# Editing a minibinder against a PepSY-like protein

The target was a putative beta-lactamase-inhibitor-like PepSY-like domain-containing protein from Bacteroidota.

Target sequence: MKKTTLIIFGLLTTTGLLAQTKPNKNIPAVVQNAFTKQYPTVKSVKWDKEETDFEASFDLNGLDNSALFDAKGNLLETETEIKELPKEILAYIKAKYPNQKITESAKITNAKGQVSYEAEIKGKDLIFDSKGAFLKEIKK

Starting binder: QEERRRELNAEIRRLKRRFERQLRRLLEQLEQAEGNPGEQRRIEQEIEELIRRYQRARRRLERLKQQ

Modelled complex:
């Protein structure tokens, strides 16, 4: 037991579902319903509030996912871990950072359906638009 | 220890997502300020501060992983 958060704090086990799946009473029902409609097969979600919005973090098919909703349940953005970047982005990274391994890749889709990509390499996060054009590097 | 490290990694991923959303909003504002150098300079300063806050918070979490 030790690390289930006895935030609970005193609760003894793993029902790790319990620590993770207790409904967050600060998350509007309409948002939780929108999540279930969008991701009907997901059984476990962690909620976080972001300003006036609500972020769901969850696993889907072994990959990290997040979905951001407004207070009315509209989907604002998704981020999905991906196994492989588009070839243009991969070529850019191999050309500019030829000896570095890509350790994480994600696809981000906004409410208008516009896509961007992110790649993590040692010491840096790299951000690309939907056409594979480099936008910015952020030193970690 | 393994569970603690996993929880810290998840927290780092959440921190990174929030930072990236804030950065994209500021980058969009910077693009909309084309032709207004004073406003562009102000937004660039906000981006720099956002990056510094992210780097500090991330380093703290990385140090906790090593304890």
């Amino acid at each position: 037991m030790k690390k289930t958060t006895l935030i609970i704090f005193g609760l003894l086990t793993t029902t790790g579902l319990l620590a993770q799946t207790k409904p967050n009473k600060n998350i509007p029902a309409v948002v939780q319903n929108a999540f279930t409609k969008q991701y009907p097969t997901v059984k476990s979600v962690k909620w976080d509030k972001e300003e006036t919005d609500f972020e769901a973090s969850f696993d889907l098919n072994g990959l990290d996912n997040s979905a951001l909703f407004d207070a009315k349940g509209n989907l604002l953005e998704t981020e999905t871990e991906i196994k492989e970047l588009p070839k243009e982005i991969l070529a850019y990274i191999k050309a500019k950072y030829p000896n570095q391994k890509i350790t994480e890749s994600a696809k981000i889709t906004n409410a208008k359906g516009q896509v961007s990509y992110e790649a993590e390499i040692k010491g840096k996060d790299l951000i690309f638009d939907s056409k594979g054009a480099f936008l910015k590097e952020i030193k970690k | 220890q393994e569970e603690r490290r996993r929880e810290l990694n998840a927290e780092i991923r959440r921190l990174k997502r929030r930072f990236e959303r804030q950065l994209r909003r500021l980058l969009e504002q910077l693009e909309q300020a084309e032709g207004n150098p004073g406003e562009q300079r102000r937004i660039e300063q906000e981006i720099e501060e956002l990056i510094r806050r992210y780097q500090r918070a991330r380093r703290r979490l990385e140090r906790l992983k090593q304890q």

All structures and binding effects here were computed rather than measured, and could be mistaken.

## Design 1: Arg14→Gln and Ile51→Asp

The variant with Arg14→Gln in helix 1 and Ile51→Asp in helix 2 was predicted to bind worse. The starting binder remained the template, the best design so far and the basis for further edits.

Arg14 had formed a salt bridge with the target's Asp48, while Ile51 had rested on the target's Ile138. The variant could not be placed reliably. Losing a charge pair or putting an acid against a hydrophobic side chain could each have been responsible.

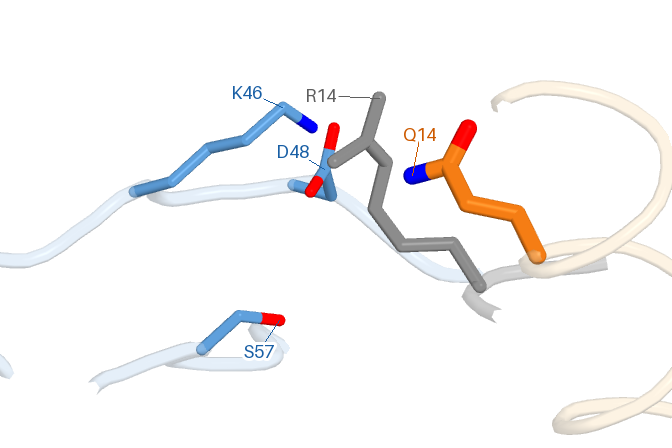
Arg14→Gln, with the old side chain in gray, the new one in orange, and the target's Lys46, Asp48 and Ser57 in blue. The close-ups each come from a single predicted structure, whose polar contacts are dashed; the discussion ignores those that don't recur across predictions.

## Design 2: Arg18→His and Gln22→Glu

The predicted effect of Arg18→His and Gln22→Glu on binding was neutral, so the template stayed. In helix 1, Arg18 had paired with the target's Asp48 and leaned on its Glu50, and Gln22 had grazed its Glu51. The binder now sat differently, with His18 against the target's Glu120 and Glu22 lacking a lasting partner, so this compared two arrangements as much as two sets of side chains.

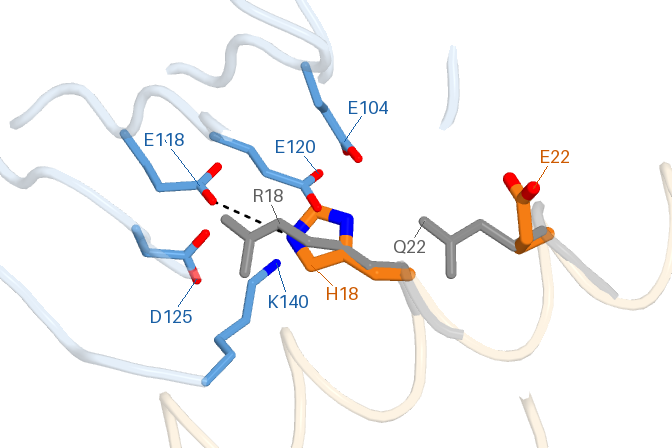
Arg18→His and Gln22→Glu, with the old binder overlaid on the new pose, near the target's Glu118, Glu120 and Asp125.

## Design 3: Arg14→Met and Lys16→Leu

With Arg14→Met and Lys16→Leu, the binder's modelled hold on the target loosened sharply, and both edits were dropped. Arg14 had paired with the target's Asp48, and Lys16 with its Glu118, Glu120 and Asp125. Hydrophobic side chains cannot replace such salt bridges, which may explain why no convincing complex emerged.

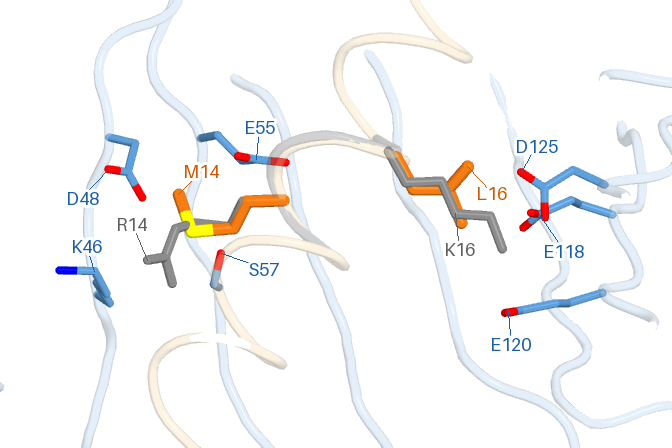
Arg14→Met and Lys16→Leu, overlaid on the earlier pose, near the target's Asp48, Glu118, Glu120 and Asp125.

## Design 4: Glu28→Arg

The Glu28→Arg variant's engagement with the target was expected to remain steady, and the template was retained. Neither side chain at this helix 1 position touched the target consistently. The binder shifted, its Arg24 gaining a salt bridge to the target's Glu77 while its Leu23 and Ile51 left the target's Ile138. Gains and losses may have cancelled.

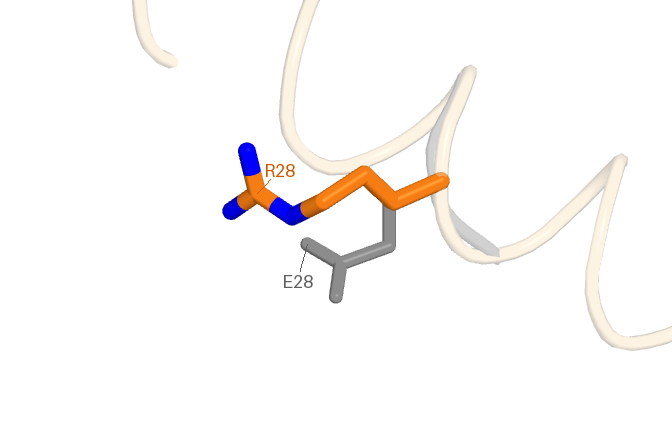
Glu28→Arg, with the old binder overlaid on the new pose and no target residue near enough to show.

## Design 5: Glu20→Phe

For Glu20→Phe, the computed binding outlook was positive, and this design became the template. Glu20, in helix 1, had held a negative charge close to the target's equally negative Glu79, Glu118 and Asp125. Phe20 instead lay against the target's Glu118, Asp125 and Ile127, and the binder's Arg24 gained a salt bridge to the target's Glu77. The ring probably both relieved repulsion and supplied a broad surface for packing.

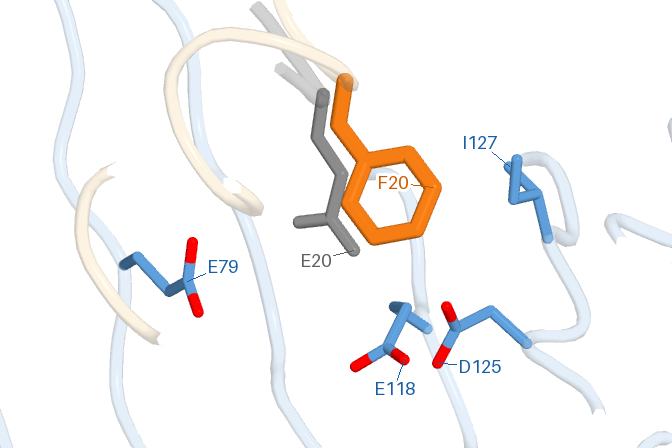
Glu20→Phe among the target's Glu79, Glu118, Asp125 and Ile127.

## Design 6: Glu28→Arg and Ile51→Thr

Modelled in complex with the target, the variant carrying Glu28→Arg and Ile51→Thr was seemingly a stronger binder. Both edits entered the template.

Thr51, branched like isoleucine, stayed on the target's Ile138, while Arg28 only brushed its Asn110 and Gln114. Elsewhere, the binder's Leu23 reached the target's Ile127 and Arg24 paired with the target's Glu118, although some other salt bridges went. Glu28→Arg had been tried alone only on an earlier template, so neither edit could take sole credit.

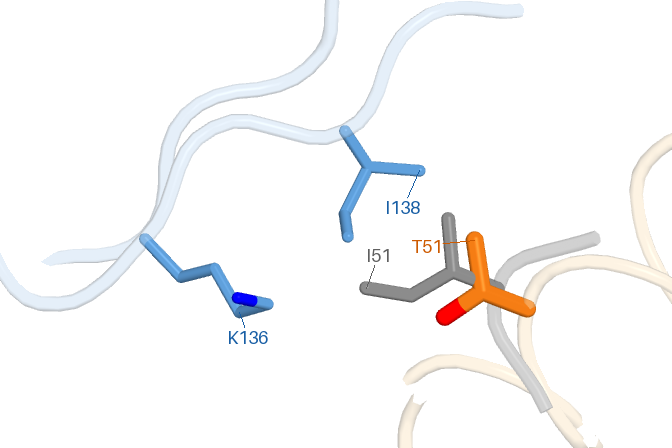
Ile51→Thr beside the target's Lys136 and Ile138.

## Design 7: Gln55→Arg

For the Gln55→Arg variant, binding at the interface was predicted to be worse, and the edit was discarded. Gln55, in helix 2, had hydrogen-bonded to the backbone of the target's Lys139. Arginine merely rested against that residue, suggesting that simple contact was a poor substitute for the bond.

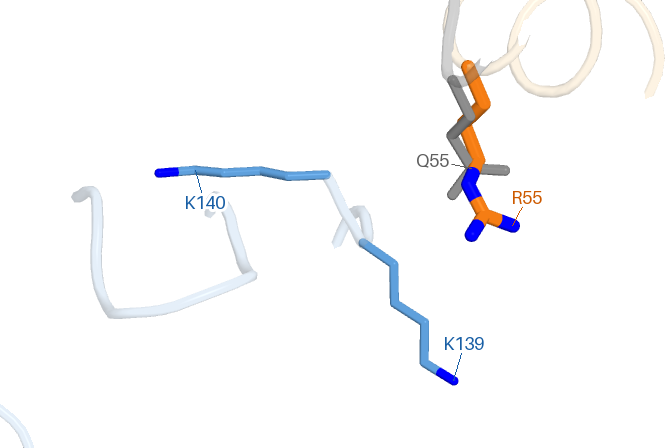
Gln55→Arg near the target's Lys139 and Lys140.

## Design 8: Arg24→His

The computed effect of Arg24→His on binding was strongly detrimental, so the template kept its arginine. From helix 1, Arg24 had bridged the target's Glu77 and Glu118 while lying on its Ile108. Histidine, shorter and mostly uncharged, hydrogen-bonded to the target's Ser116 instead. Salt bridges regained elsewhere did not compensate, which suggested that arginine's reach and charge mattered here.

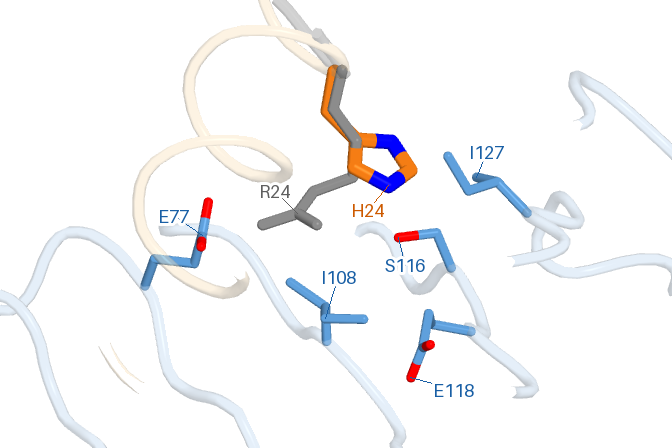
Arg24→His among the target's Glu77, Ile108, Ser116 and Glu118.

## Design 9: Gln55→Phe

With Gln55→Phe, the binder's predicted hold loosened greatly, and the template stood. The ring lay against the target's Lys139 and Lys140 but could not make glutamine's hydrogen bond to the backbone. The binder's Leu23 also left the target's Ile127 and Lys136, and Arg24 lost the target's Glu118. These wider losses may explain why phenylalanine cost more than arginine had.

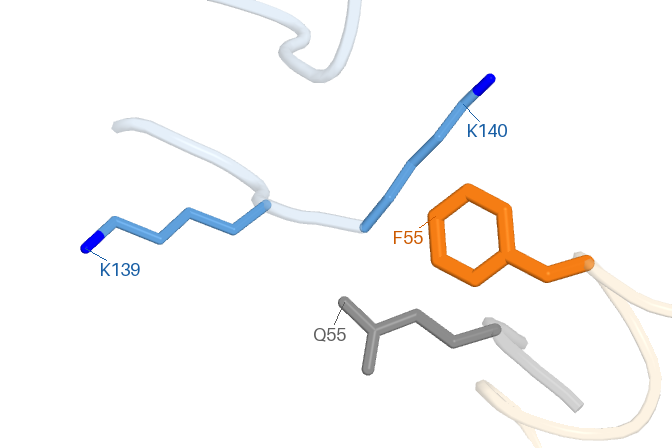
Gln55→Phe beside the target's Lys139 and Lys140.

## Design 10: Arg14→Pro and Phe20→Glu

After Arg14→Pro and Phe20→Glu, engagement with the target was expected to fade markedly, and neither edit was kept. Pro14 still touched the target's Asp48 but had no salt bridge, and proline tends to disrupt helices. Glu20 gave up the ring's packing and returned a negative charge to the target's Glu79, Glu118 and Asp125. Both edits plausibly contributed.

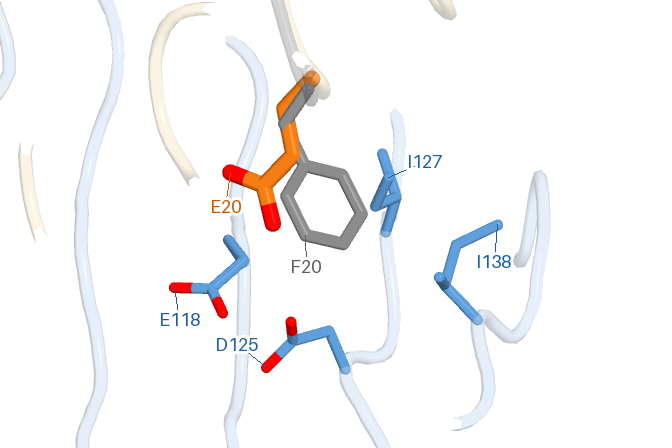
Phe20→Glu near the target's Glu118, Asp125, Ile127 and Ile138.

## Design 11: Phe19→Ser

The predicted binding outlook for Phe19→Ser was positive, making this the new template. Phe19, in helix 1, had rested on the target's Ile138, whereas the small, polar serine found no regular partner. The binder's Lys16 also lost salt bridges to the target's Glu104 and Glu120. The contacts did not explain the improvement.

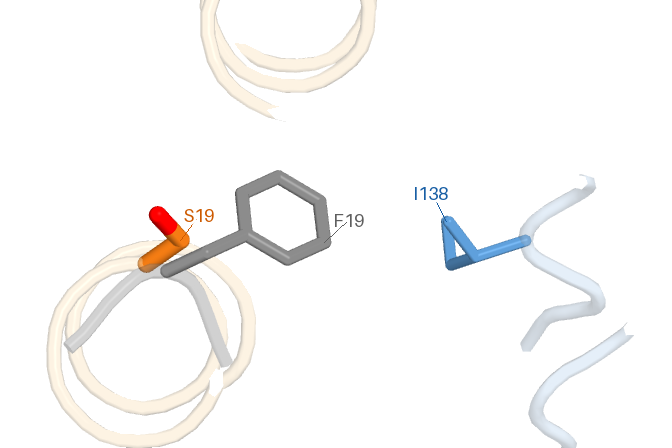
Phe19→Ser near the target's Ile138.

## Design 12: Lys16→Arg and Arg58→Ala

Modelled with the target, the Lys16→Arg and Arg58→Ala variant appeared to be a weaker binder and was set aside. Arg16 kept lysine's salt bridge to the target's Asp125 and added its Glu79 and Glu118. In helix 2, Arg58 had lain against the target's Lys140 despite their like charges, and alanine lost that contact. The lost packing may have outweighed the new charge pairs, or arginine may have suited position 16 less well.

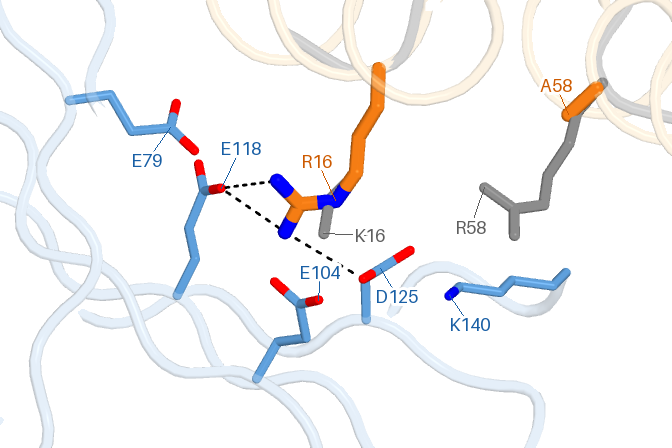
Lys16→Arg and Arg58→Ala with the target's Glu79, Glu118, Asp125 and Lys140.

## Design 13: Lys16→His and Glu48→Gln

For the Lys16→His and Glu48→Gln variant, predicted binding was far worse, leaving the template as it was. His16 swapped the salt bridge with the target's Asp125 for a hydrogen bond and leaned on its Glu120. In helix 2, Glu48 had skimmed the target's Lys136, while Gln48 made no persistent contact.

The binder also shifted, taking Phe20 off the target's Glu118 and Leu23 off its Ile127. That disturbance may have caused the decline, but could not be assigned to either edit.

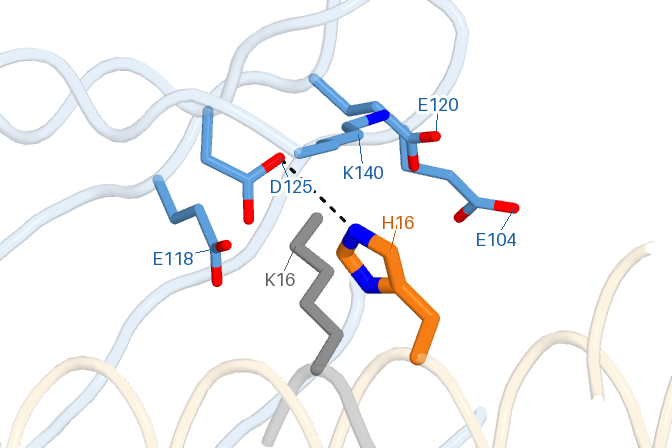
Lys16→His near the target's Glu104, Glu118, Glu120 and Asp125.

## Design 14: Glu2→Gln

The modelled effect of Glu2→Gln on binding was neutral, and the edit was not carried forward. At the start of helix 1, neither side chain stayed in touch with the target, so the charge there probably mattered little.

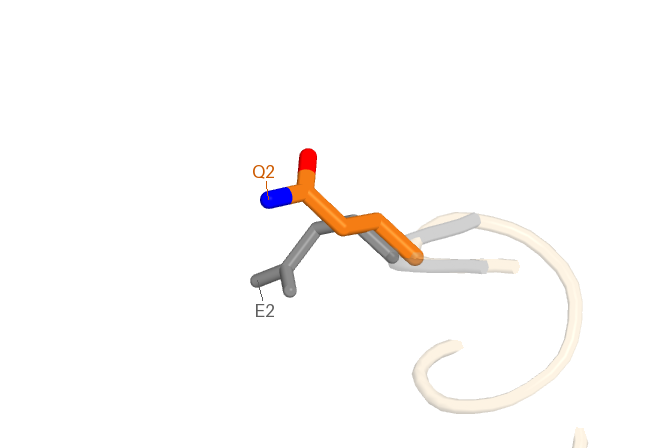
Glu2→Gln, with no target residue close enough to appear.

## Design 15: Lys16→His and Arg25→Ala

With Lys16→His and Arg25→Ala, the binder's computed hold tightened, and both edits joined the template. His16 stayed against the target's Asp125, without the salt bridge, and hydrogen-bonded to its Glu118. Position 25, also in helix 1, had no stable target partner before or after, but the nearby Arg28 gained a hydrogen bond to the target's Ser116.

Alanine favors helices and may also have eased the crowding of positive charges. Since Lys16→His had been part of a large loss on the same template, the accompanying edit evidently mattered.

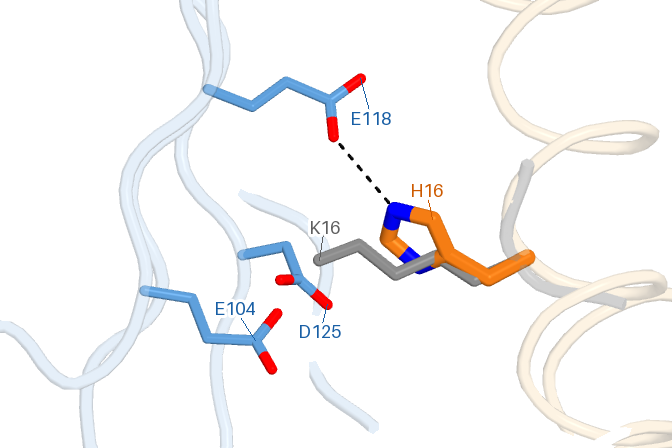
Lys16→His beside the target's Glu104, Glu118 and Asp125.

## Design 16: His16→Lys and Phe20→Leu

The His16→Lys and Phe20→Leu variant's engagement was predicted to fade sharply, so the template held. Lys16 formed salt bridges with the target's Glu104, Glu120 and Asp125 but lacked histidine's hydrogen bond to its Glu118. Leu20 still met the target's Glu118 and Asp125, yet no longer reached its Ile127 and Ile138. The binder's Leu27 also lost the target's Ile127. Thinner hydrophobic packing was a plausible cause, though the edits were not separated.

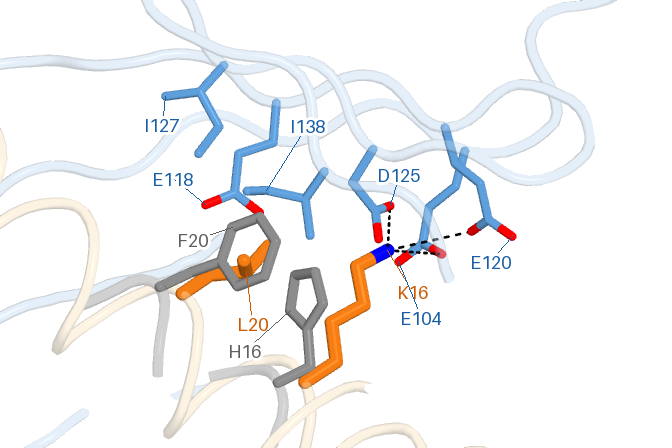
Phe20→Leu and His16→Lys among the target's Glu118, Glu120, Asp125, Ile127 and Ile138.

## Design 17: Arg28→Leu and Tyr54→Val

For Arg28→Leu and Tyr54→Val, the computed binding outlook was strongly negative, and both were rejected. Arg28 had hydrogen-bonded to the target's Gln114 and Ser116, and Tyr54, in helix 2, had covered its Ile138. No dependable placement was found for the variant. Leucine's side chain cannot form those bonds and valine has much less reach than tyrosine, so either could have contributed.

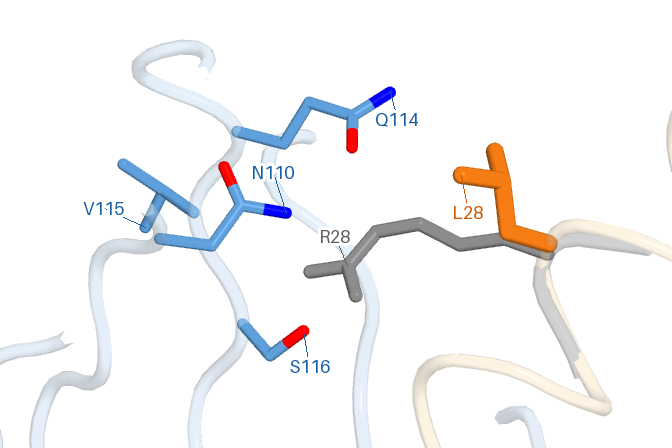
Arg28→Leu, overlaid on the earlier pose, near the target's Asn110, Gln114, Val115 and Ser116.

## The final design

The best overall was design 15, which carried Lys16→His, Phe19→Ser, Glu20→Phe, Arg25→Ala, Glu28→Arg and Ile51→Thr. It was predicted to bind far better than the starting binder, with a confidently modelled interface.

Final sequence: QEERRRELNAEIRRLHRRSFRQLRALLRQLEQAEGNPGEQRRIEQEIEELTRRYQRARRRLERLKQQ

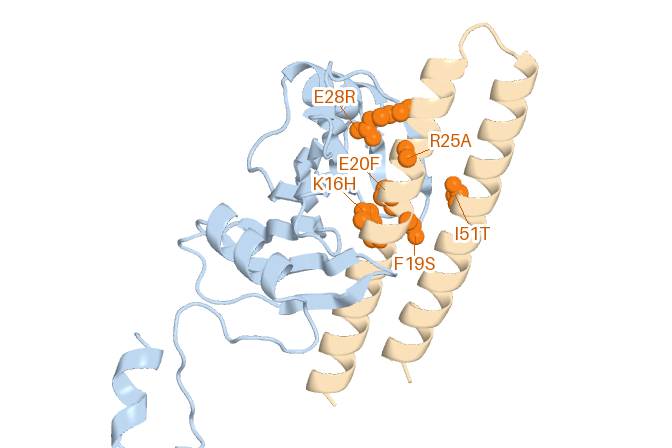
The whole final complex, with the target in pale blue, the binder in pale orange and the side chains changed from the start as orange spheres.

## What this target wants from a binder

The predictions favored a helix 1 that met the target's acidic strands with long, positive side chains. The binder's Arg14 paired with the target's Asp48, Arg17 with its Glu55, Arg21 with its Glu50, Glu55 and Glu77, and Arg24 with its Glu77 and Glu118. Of these, only Arg24 was tested alone, and replacing it with histidine was very costly.

They also favored covering the target's Ile127 and Ile138. Phenylalanine at binder position 20 had the clearest support, joined on that patch by the binder's Leu23, Leu27, Thr51 and Tyr54. Around it, the preferred design used hydrogen-bonding side chains: Gln55 to the backbone of the target's Lys139, Arg28 to its Gln114 and Ser116, and His16 to its Glu118, though histidine was favored only together with the binder's Ala25.

The predictions argued against an acid at binder position 20 and against trading Gln55's hydrogen bond for bulk. Paired edits gave less direct warnings against removing Arg14 or Arg58, shrinking Phe20 or Tyr54, or placing an acid at position 51. Extra contacts alone were no guarantee, since designs gained salt bridges and still fell behind, while a small serine at position 19 was preferred to a ring that touched the target.